Biochemist: The target is the LCCL domain of mouse cysteine-rich secretory protein LCCL domain-containing 2.

Its sequence is: MTQVVHCDTKMKDSCKGSTCNRYQCPAGCLSNKAKVFGSLFYESSSSICRAAIHYGVIDDRGGLVDVTRNGMVPFFVKSQKNGMESLSKYKPSSSF

The starting design, a 73-residue minibinder, is: DAQTIREEIAEIRLAIEALEYQLRSLRRAREERAGDRDSAAFLNVVREIRNARRQLRAYRRELRRLEAELRRQ

This is the structural model for those sequences.
Amino acid sequence: MTQVVHCDTKMKDSCKGSTCNRYQCPAGCLSNKAKVFGSLFYESSSSICRAAIHYGVIDDRGGLVDVTRNGMVPFFVKSQKNGMESLSKYKPSSSF
Amino acid sequence: DAQTIREEIAEIRLAIEALEYQLRSLRRAREERAGDRDSAAFLNVVREIRNARRQLRAYRRELRRLEAELRRQ
């Protein structure tokens, strides 16, 4: 099932049912201000679409994003990738 | 630039150390539950070990990439 989301929709807020793995992201999310925590693995309060840009599965034109939830990660590390800066988070949290 | 790369290296090394510590704890938890390998608790620990090993491989690969990039600076 594909959920249509906004640039600031967080992973932790996105699931309303039992299967929430595919998202339709709009164009323009690179300029949005929503936060992304991590690199390669992203903390669940991160914007889905901006994390997808940071990872590299979509660019500023948006598109479909398939998500795998990865369980608890003890450390989320910042980086500059694909035109976007992410933040570190030093608290163990759920991830995607 | 070189300073940004050094900061990212420092961050990912901390994450690797945290994952290595978590793995040691998870392996102990697996041993404690080995008497009932069909239990939900045992299967959850096995899954967490698999996830932690995957994360550790990804972070170690990224660390090597960053270290190589720093040498080119």

How does it sit on the target?

Structural biologist: It has two helices to offer, but the predictions find no reliable placement for them. Every structure and binding outcome we discuss is computed, and none comes from a measurement.

Biochemist: The first trial is N51F+Q55H, on binder helix 2. What do those residues touch beforehand?

Structural biologist: Without a settled pose, they have no partners to name. The pair is predicted to strengthen binding and gives us a new parent sequence. F51 lies against target F41, N70, G71 and V73, and H55 against target F41 and V73. Rings probably cover this partly hydrophobic patch better than amides, though neither change can be credited alone.

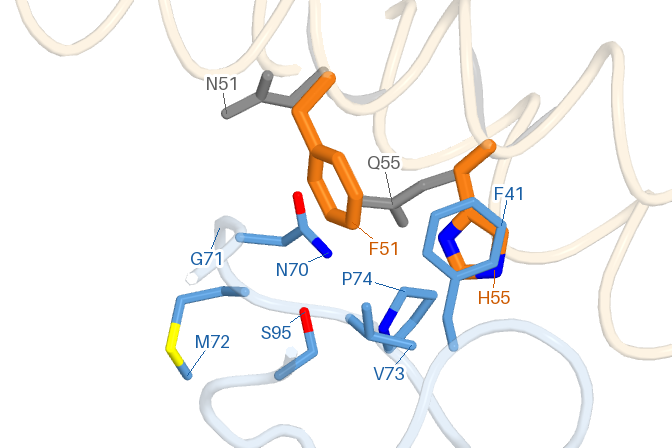
N51F+Q55H near target F41, N70, G71 and V73, with old side chains gray, new ones orange and target residues blue. Here and below, any dashes link polar atoms that lie close in one sampled model; the text goes by what most predictions agree on, which may be fewer bonds.

Biochemist: What about E11S+L19T, on helix 1?

Structural biologist: E11 rests on target V77 and Y90 and hydrogen-bonds to target S88 and Y90, while L19 rests on target P74. The modelled interface improves, and both changes are kept. S11 retains only target V77, and T19 just grazes target P74. Binder A15 and Y59 lose contacts, but binder E48 and H55 gain hydrogen bonds to the target backbone at M72 and N70. Smaller side chains may let the helices settle differently.

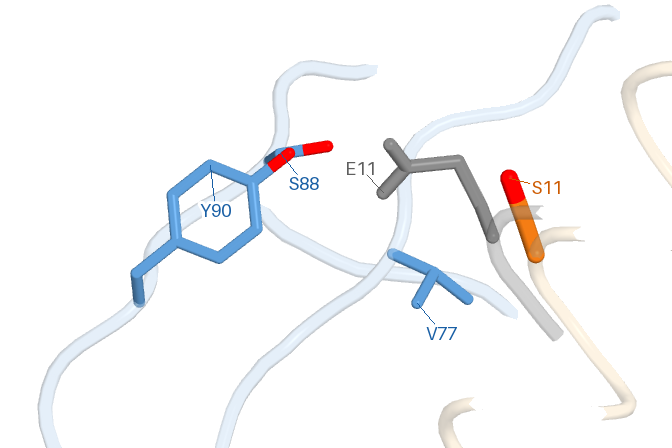
E11S beside target V77, S88 and Y90.

Biochemist: And I12V+A15G, on the same helix?

Structural biologist: I12 brushes target V77, and A15 brushes target F75 and V77. The pair is predicted to be severely damaging and is dropped. No dependable pose remains. Those light contacts hardly explain it, although glycine may loosen the helix.

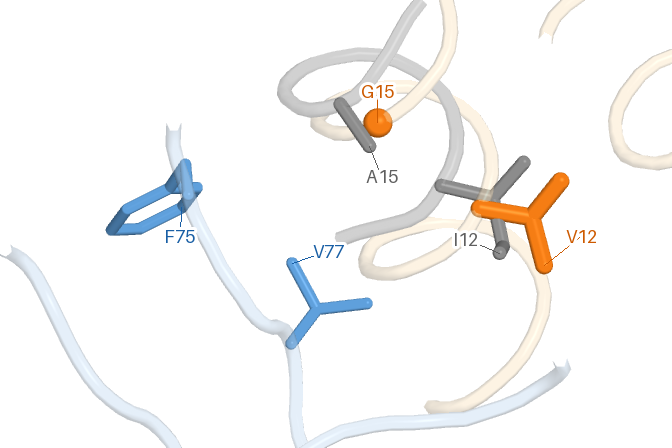
I12V+A15G beside target F75 and V77.

Biochemist: F51Y adds a hydroxyl to the ring. What happens?

Structural biologist: F51 now sits on target N70 and G71. Tyrosine is predicted to be tolerated, with no clear gain, so phenylalanine stays. Y51 keeps both partners, reaches target R69 and hydrogen-bonds to its backbone. Binder R54 gains packing while E48 and H55 lose some, so the effects may cancel.

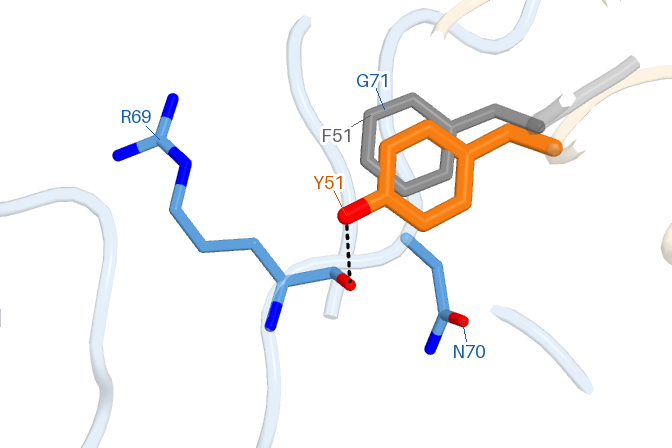
F51Y with target R69, N70 and G71.

Biochemist: What if it comes as S11V+F51Y?

Structural biologist: S11 touches target V77, and F51 touches target N70 and G71. The combination is predicted to destabilize the complex greatly and is discarded. The new residues keep those partners, but binder Q22 and E48 lose their hydrogen bonds to the target M72 backbone. Since F51Y alone is neutral, suspicion falls on valine, whose branched side chain may shift the binder.

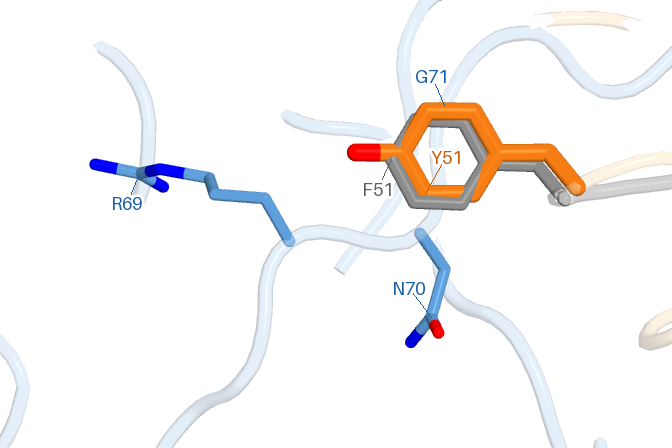
The F51Y part of this trial, near target R69, N70 and G71.

Biochemist: How does A18V+A58I fare, with one change on each helix?

Structural biologist: A18 nestles against target P74 and F75, and A58 against target F41. The modelled interface deteriorates sharply, so both alanines stay. The binder loses its defined placement, perhaps because at least one site has room for little more than a methyl group.

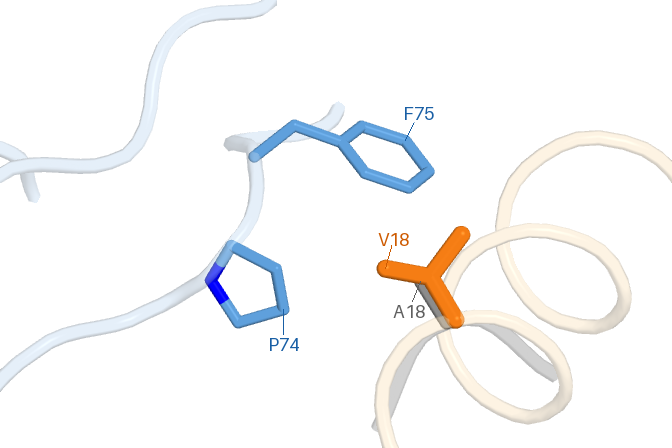
A18V next to target P74 and F75.

Biochemist: And S11I+A18W?

Structural biologist: S11 meets target V77, and A18 meets target P74 and F75. These changes are predicted to diminish binding drastically, and neither is kept. There is no trustworthy pose to inspect. Crowding against this target loop is plausible, but either residue could be responsible.

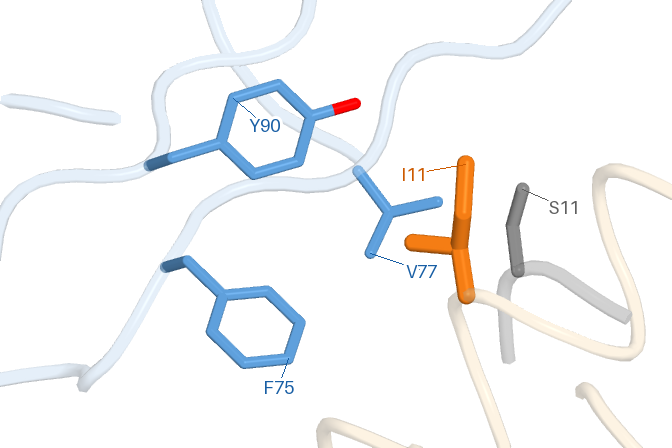
S11I near target F75, V77 and Y90.

Biochemist: What does Q22F do, further along helix 1?

Structural biologist: Q22 hydrogen-bonds to the backbone of target M72. Phenylalanine is predicted to boost binding and joins the parent sequence. It gives up that bond and lies across target M72 and P74. Methionine and proline both offer nonpolar surfaces to an aromatic ring, which probably outweighs the bond and some packing lost by binder E8 and H55.

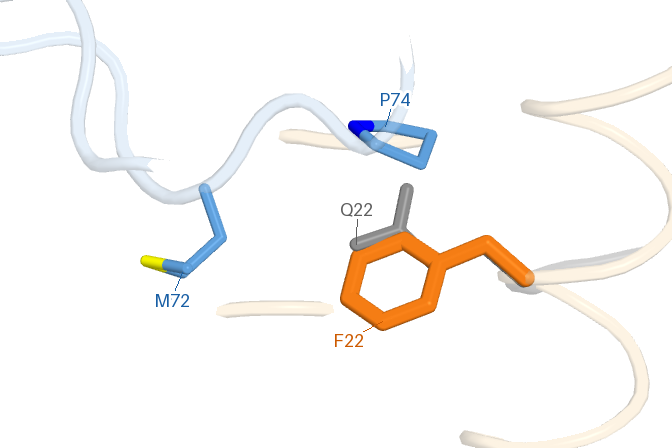
Q22F with target M72 and P74.

Biochemist: How about L14E+A15G+R50G+R54H?

Structural biologist: On helix 1, L14 contacts target F75 and A15 contacts target V77. On helix 2, R50 has no steady partner, and R54 skims target F41 and N70. The set is predicted to be slightly advantageous and is carried forward. H54 settles on target F41, E14 still contacts target F75, and G15 only brushes target F75 and V77. Binder E8 regains target S79, while binder S11 and A18 lose some packing. The histidine ring may help, but its contribution isn't isolated. Evidently glycine at 15 is acceptable in this company.

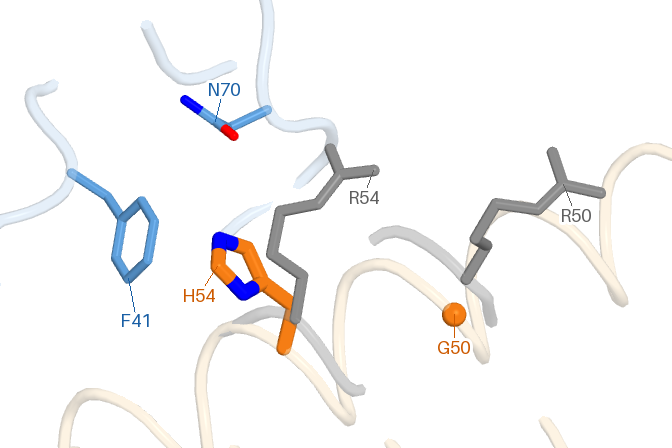
R50G+R54H, with target F41 and N70.

Biochemist: And T4R, near the start of helix 1?

Structural biologist: T4 scarcely reaches target Q80. Arginine is predicted to stabilize the complex slightly, and it is retained. R4 makes fuller contact with that glutamine, probably because its longer side chain spans the gap.

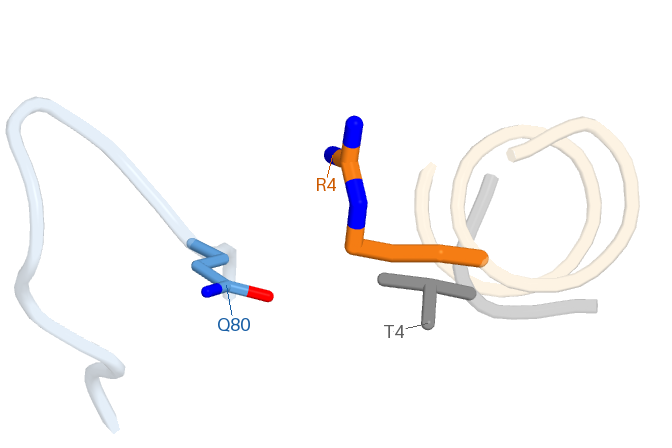
T4R beside target Q80.

Biochemist: What comes of L43Q, on helix 2?

Structural biologist: L43 has no consistent contact with the target. Predicted binding is essentially unchanged, and leucine stays. Q43 finds no partner either, which fits a position outside the interface. Hydrogen bonds appear from binder S11 to target S88 and from binder Y59 to the target F75 backbone, without evident benefit.

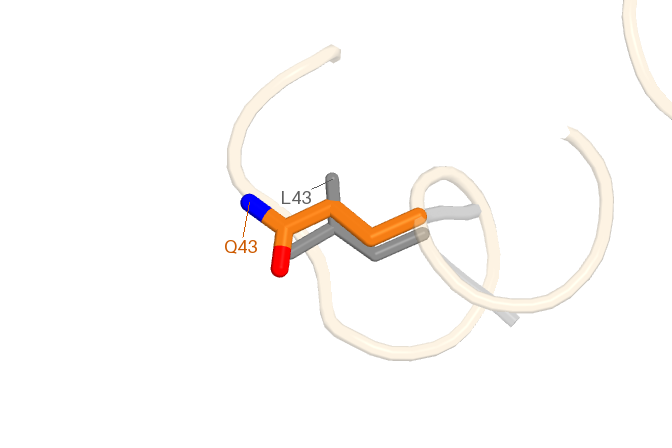
L43Q, with no target residue near enough to draw.

Biochemist: E14L restores the original residue. What follows?

Structural biologist: E14 leans on target F75. The reversal is predicted to be tolerated, but offers no advantage and isn't adopted. L14 leans on the same ring, suggesting that either side chain's carbons can serve. Binder Y59 gains a hydrogen bond to the target backbone as binder S11 loses one.

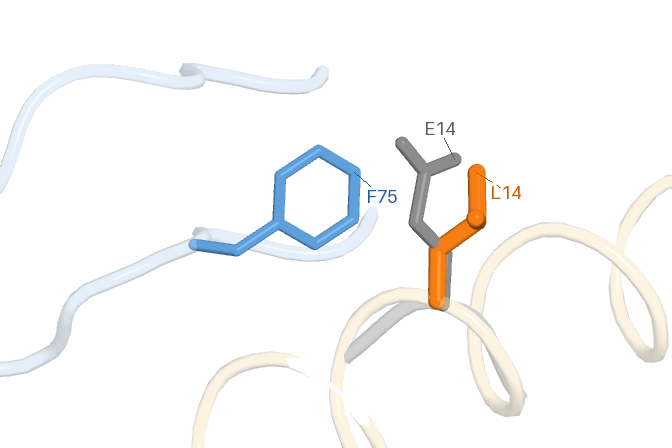
E14L against target F75.

Biochemist: And S11E+G15A, which also restores starting residues?

Structural biologist: S11 hydrogen-bonds to the target K78 backbone, and G15 lightly touches target F75 and V77. This pair is predicted to weaken binding, so the parent sequence stands. E11 rests on target K78 and bonds to target S88 instead, A15 meets target F75, and binder Y59 loses target V77. The added bulk may displace the helix from the loop, though the two changes can't be separated.

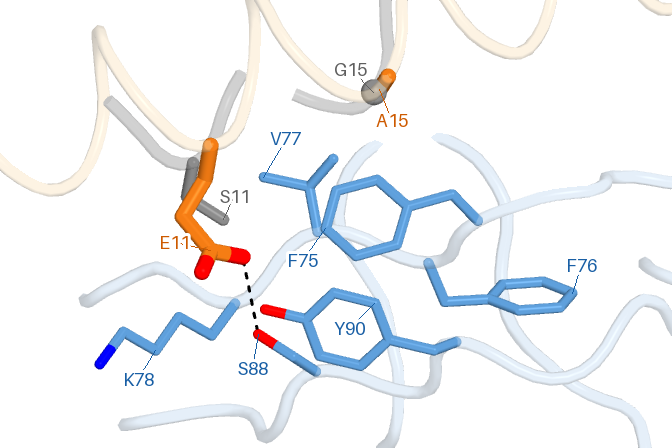
S11E+G15A near target F75, V77, K78 and S88.

Biochemist: What about a ring at position 12, with I12Y?

Structural biologist: I12 sits against target V77. The modelled interface comes out about level, and isoleucine remains. Y12 covers the same valine, and binder Y59 gains a hydrogen bond to the target F75 backbone. Binder E62, however, loses target L40 and its salt bridge to target K81, while binder R65 moves away from that lysine's like charge. These shifts may offset one another.

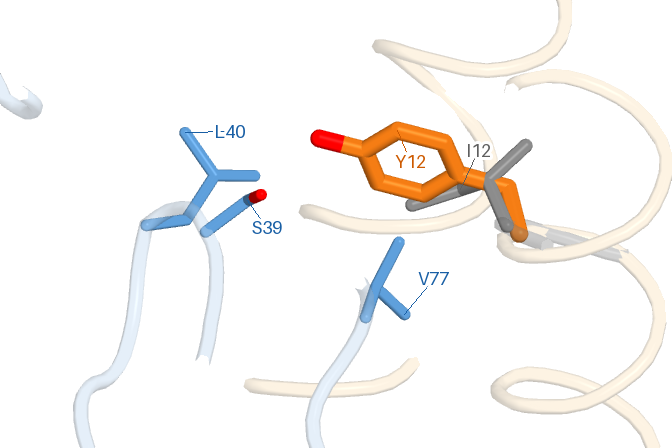
I12Y with target S39, L40 and V77.

Biochemist: How does E8Q+T19I+E48I+R65D turn out?

Structural biologist: E8 contacts target S79 and hydrogen-bonds to the target Q80 backbone. T19 grazes target P74, E48 touches target M72 and bonds to its backbone, and R65 lies near target K81. The set is predicted to be highly damaging and is rejected. The binder has no clear placement afterward. Isoleucine cannot make E48's side-chain hydrogen bond, but any of the changes might contribute, masking any benefit of an acid near the lysine.

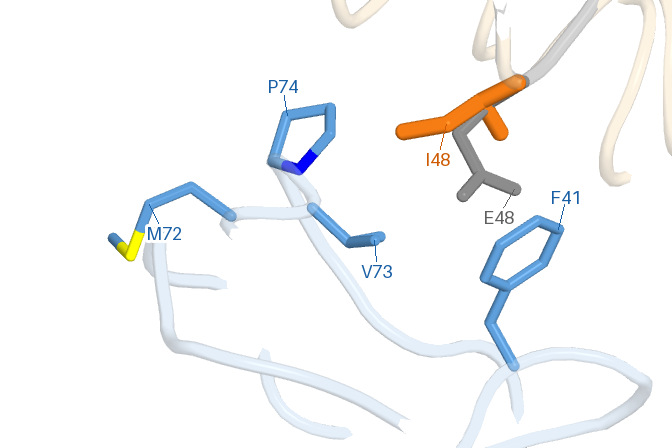
E48I near target F41, M72, V73 and P74, with the old binder laid onto the new pose.

Biochemist: And T19L by itself?

Structural biologist: T19 makes only glancing contact with target P74. Restoring leucine is predicted to weaken binding greatly, so threonine stays. The pose becomes uncertain, which so faint a contact doesn't explain. Leucine may be too long for the present arrangement, suggesting that L19T mattered in the earlier pair.

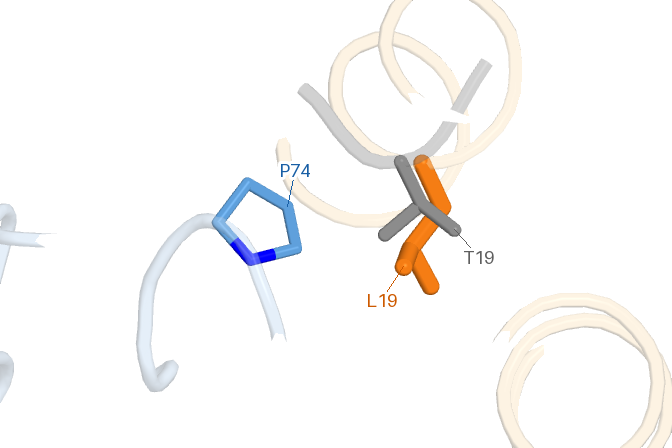
T19L beside target P74.

Biochemist: What does N44D do, on helix 2?

Structural biologist: N44 has no lasting target partner. Aspartate is predicted to diminish binding and is left out. D44 has no partner either, yet binder S11 loses its bond to the target K78 backbone. The added charge might act indirectly, but the local contacts give no explanation.

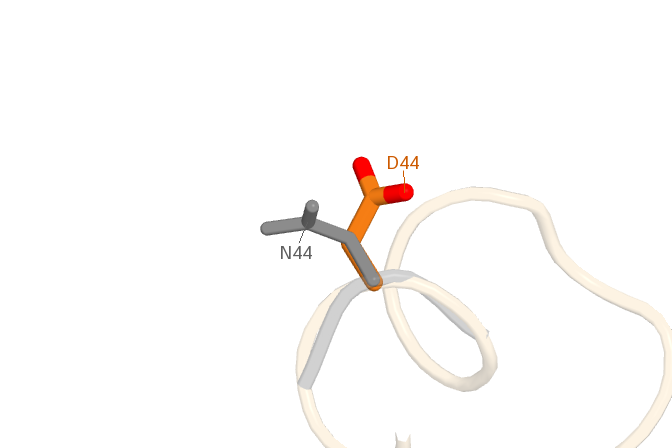
N44D, with no target residue close enough to show.

Biochemist: Which design comes out best overall?

Structural biologist: The parent sequence reached with T4R: DAQRIREEIASIREGIEATEYFLRSLRRAREERAGDRDSAAFLNVVREIGFARHHLRAYRRELRRLEAELRRQ

It carries T4R+E11S+L14E+A15G+L19T+Q22F+R50G+N51F+R54H+Q55H. It is predicted to bind far better than the starting design, although confidence in its interface is only moderate.

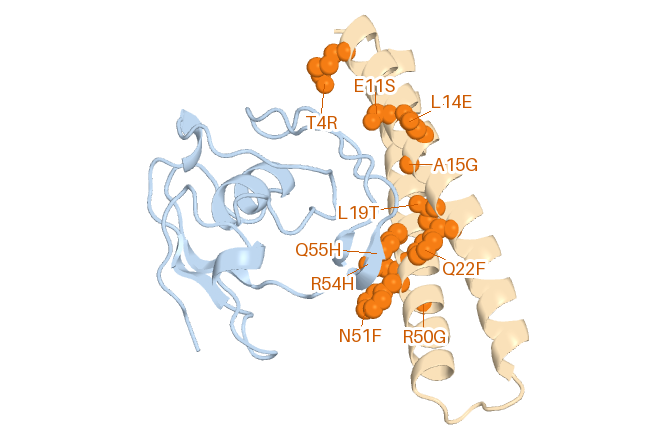
The final complex, with the target pale blue, the binder pale orange and side chains that differ from the start as orange spheres.

Biochemist: So what does this target want from a binder?

Structural biologist: The predictions favor rings over its exposed surface: binder F22 on target M72 and P74, binder F51 on target N70 and G71, and binder H54, H55 and Y59 around target F41. They also favor polar side chains that reach its backbone, with binder E8, S11, E48 and H55 bonding to target Q80, K78, M72 and N70, respectively. A long side chain at binder position 4 reaches target Q80, and binder E62 pairs with target K81.

On the binder, position 12 accepts isoleucine or tyrosine, and 14 accepts glutamate or leucine. The predictions favor keeping serine at 11, threonine at 19 and alanine at 18 and 58, though the evidence for 11, 18 and 58 comes from combined changes. They argue against extra bulk at those sites, against trimming 12 and 15 together, and against aspartate at 44.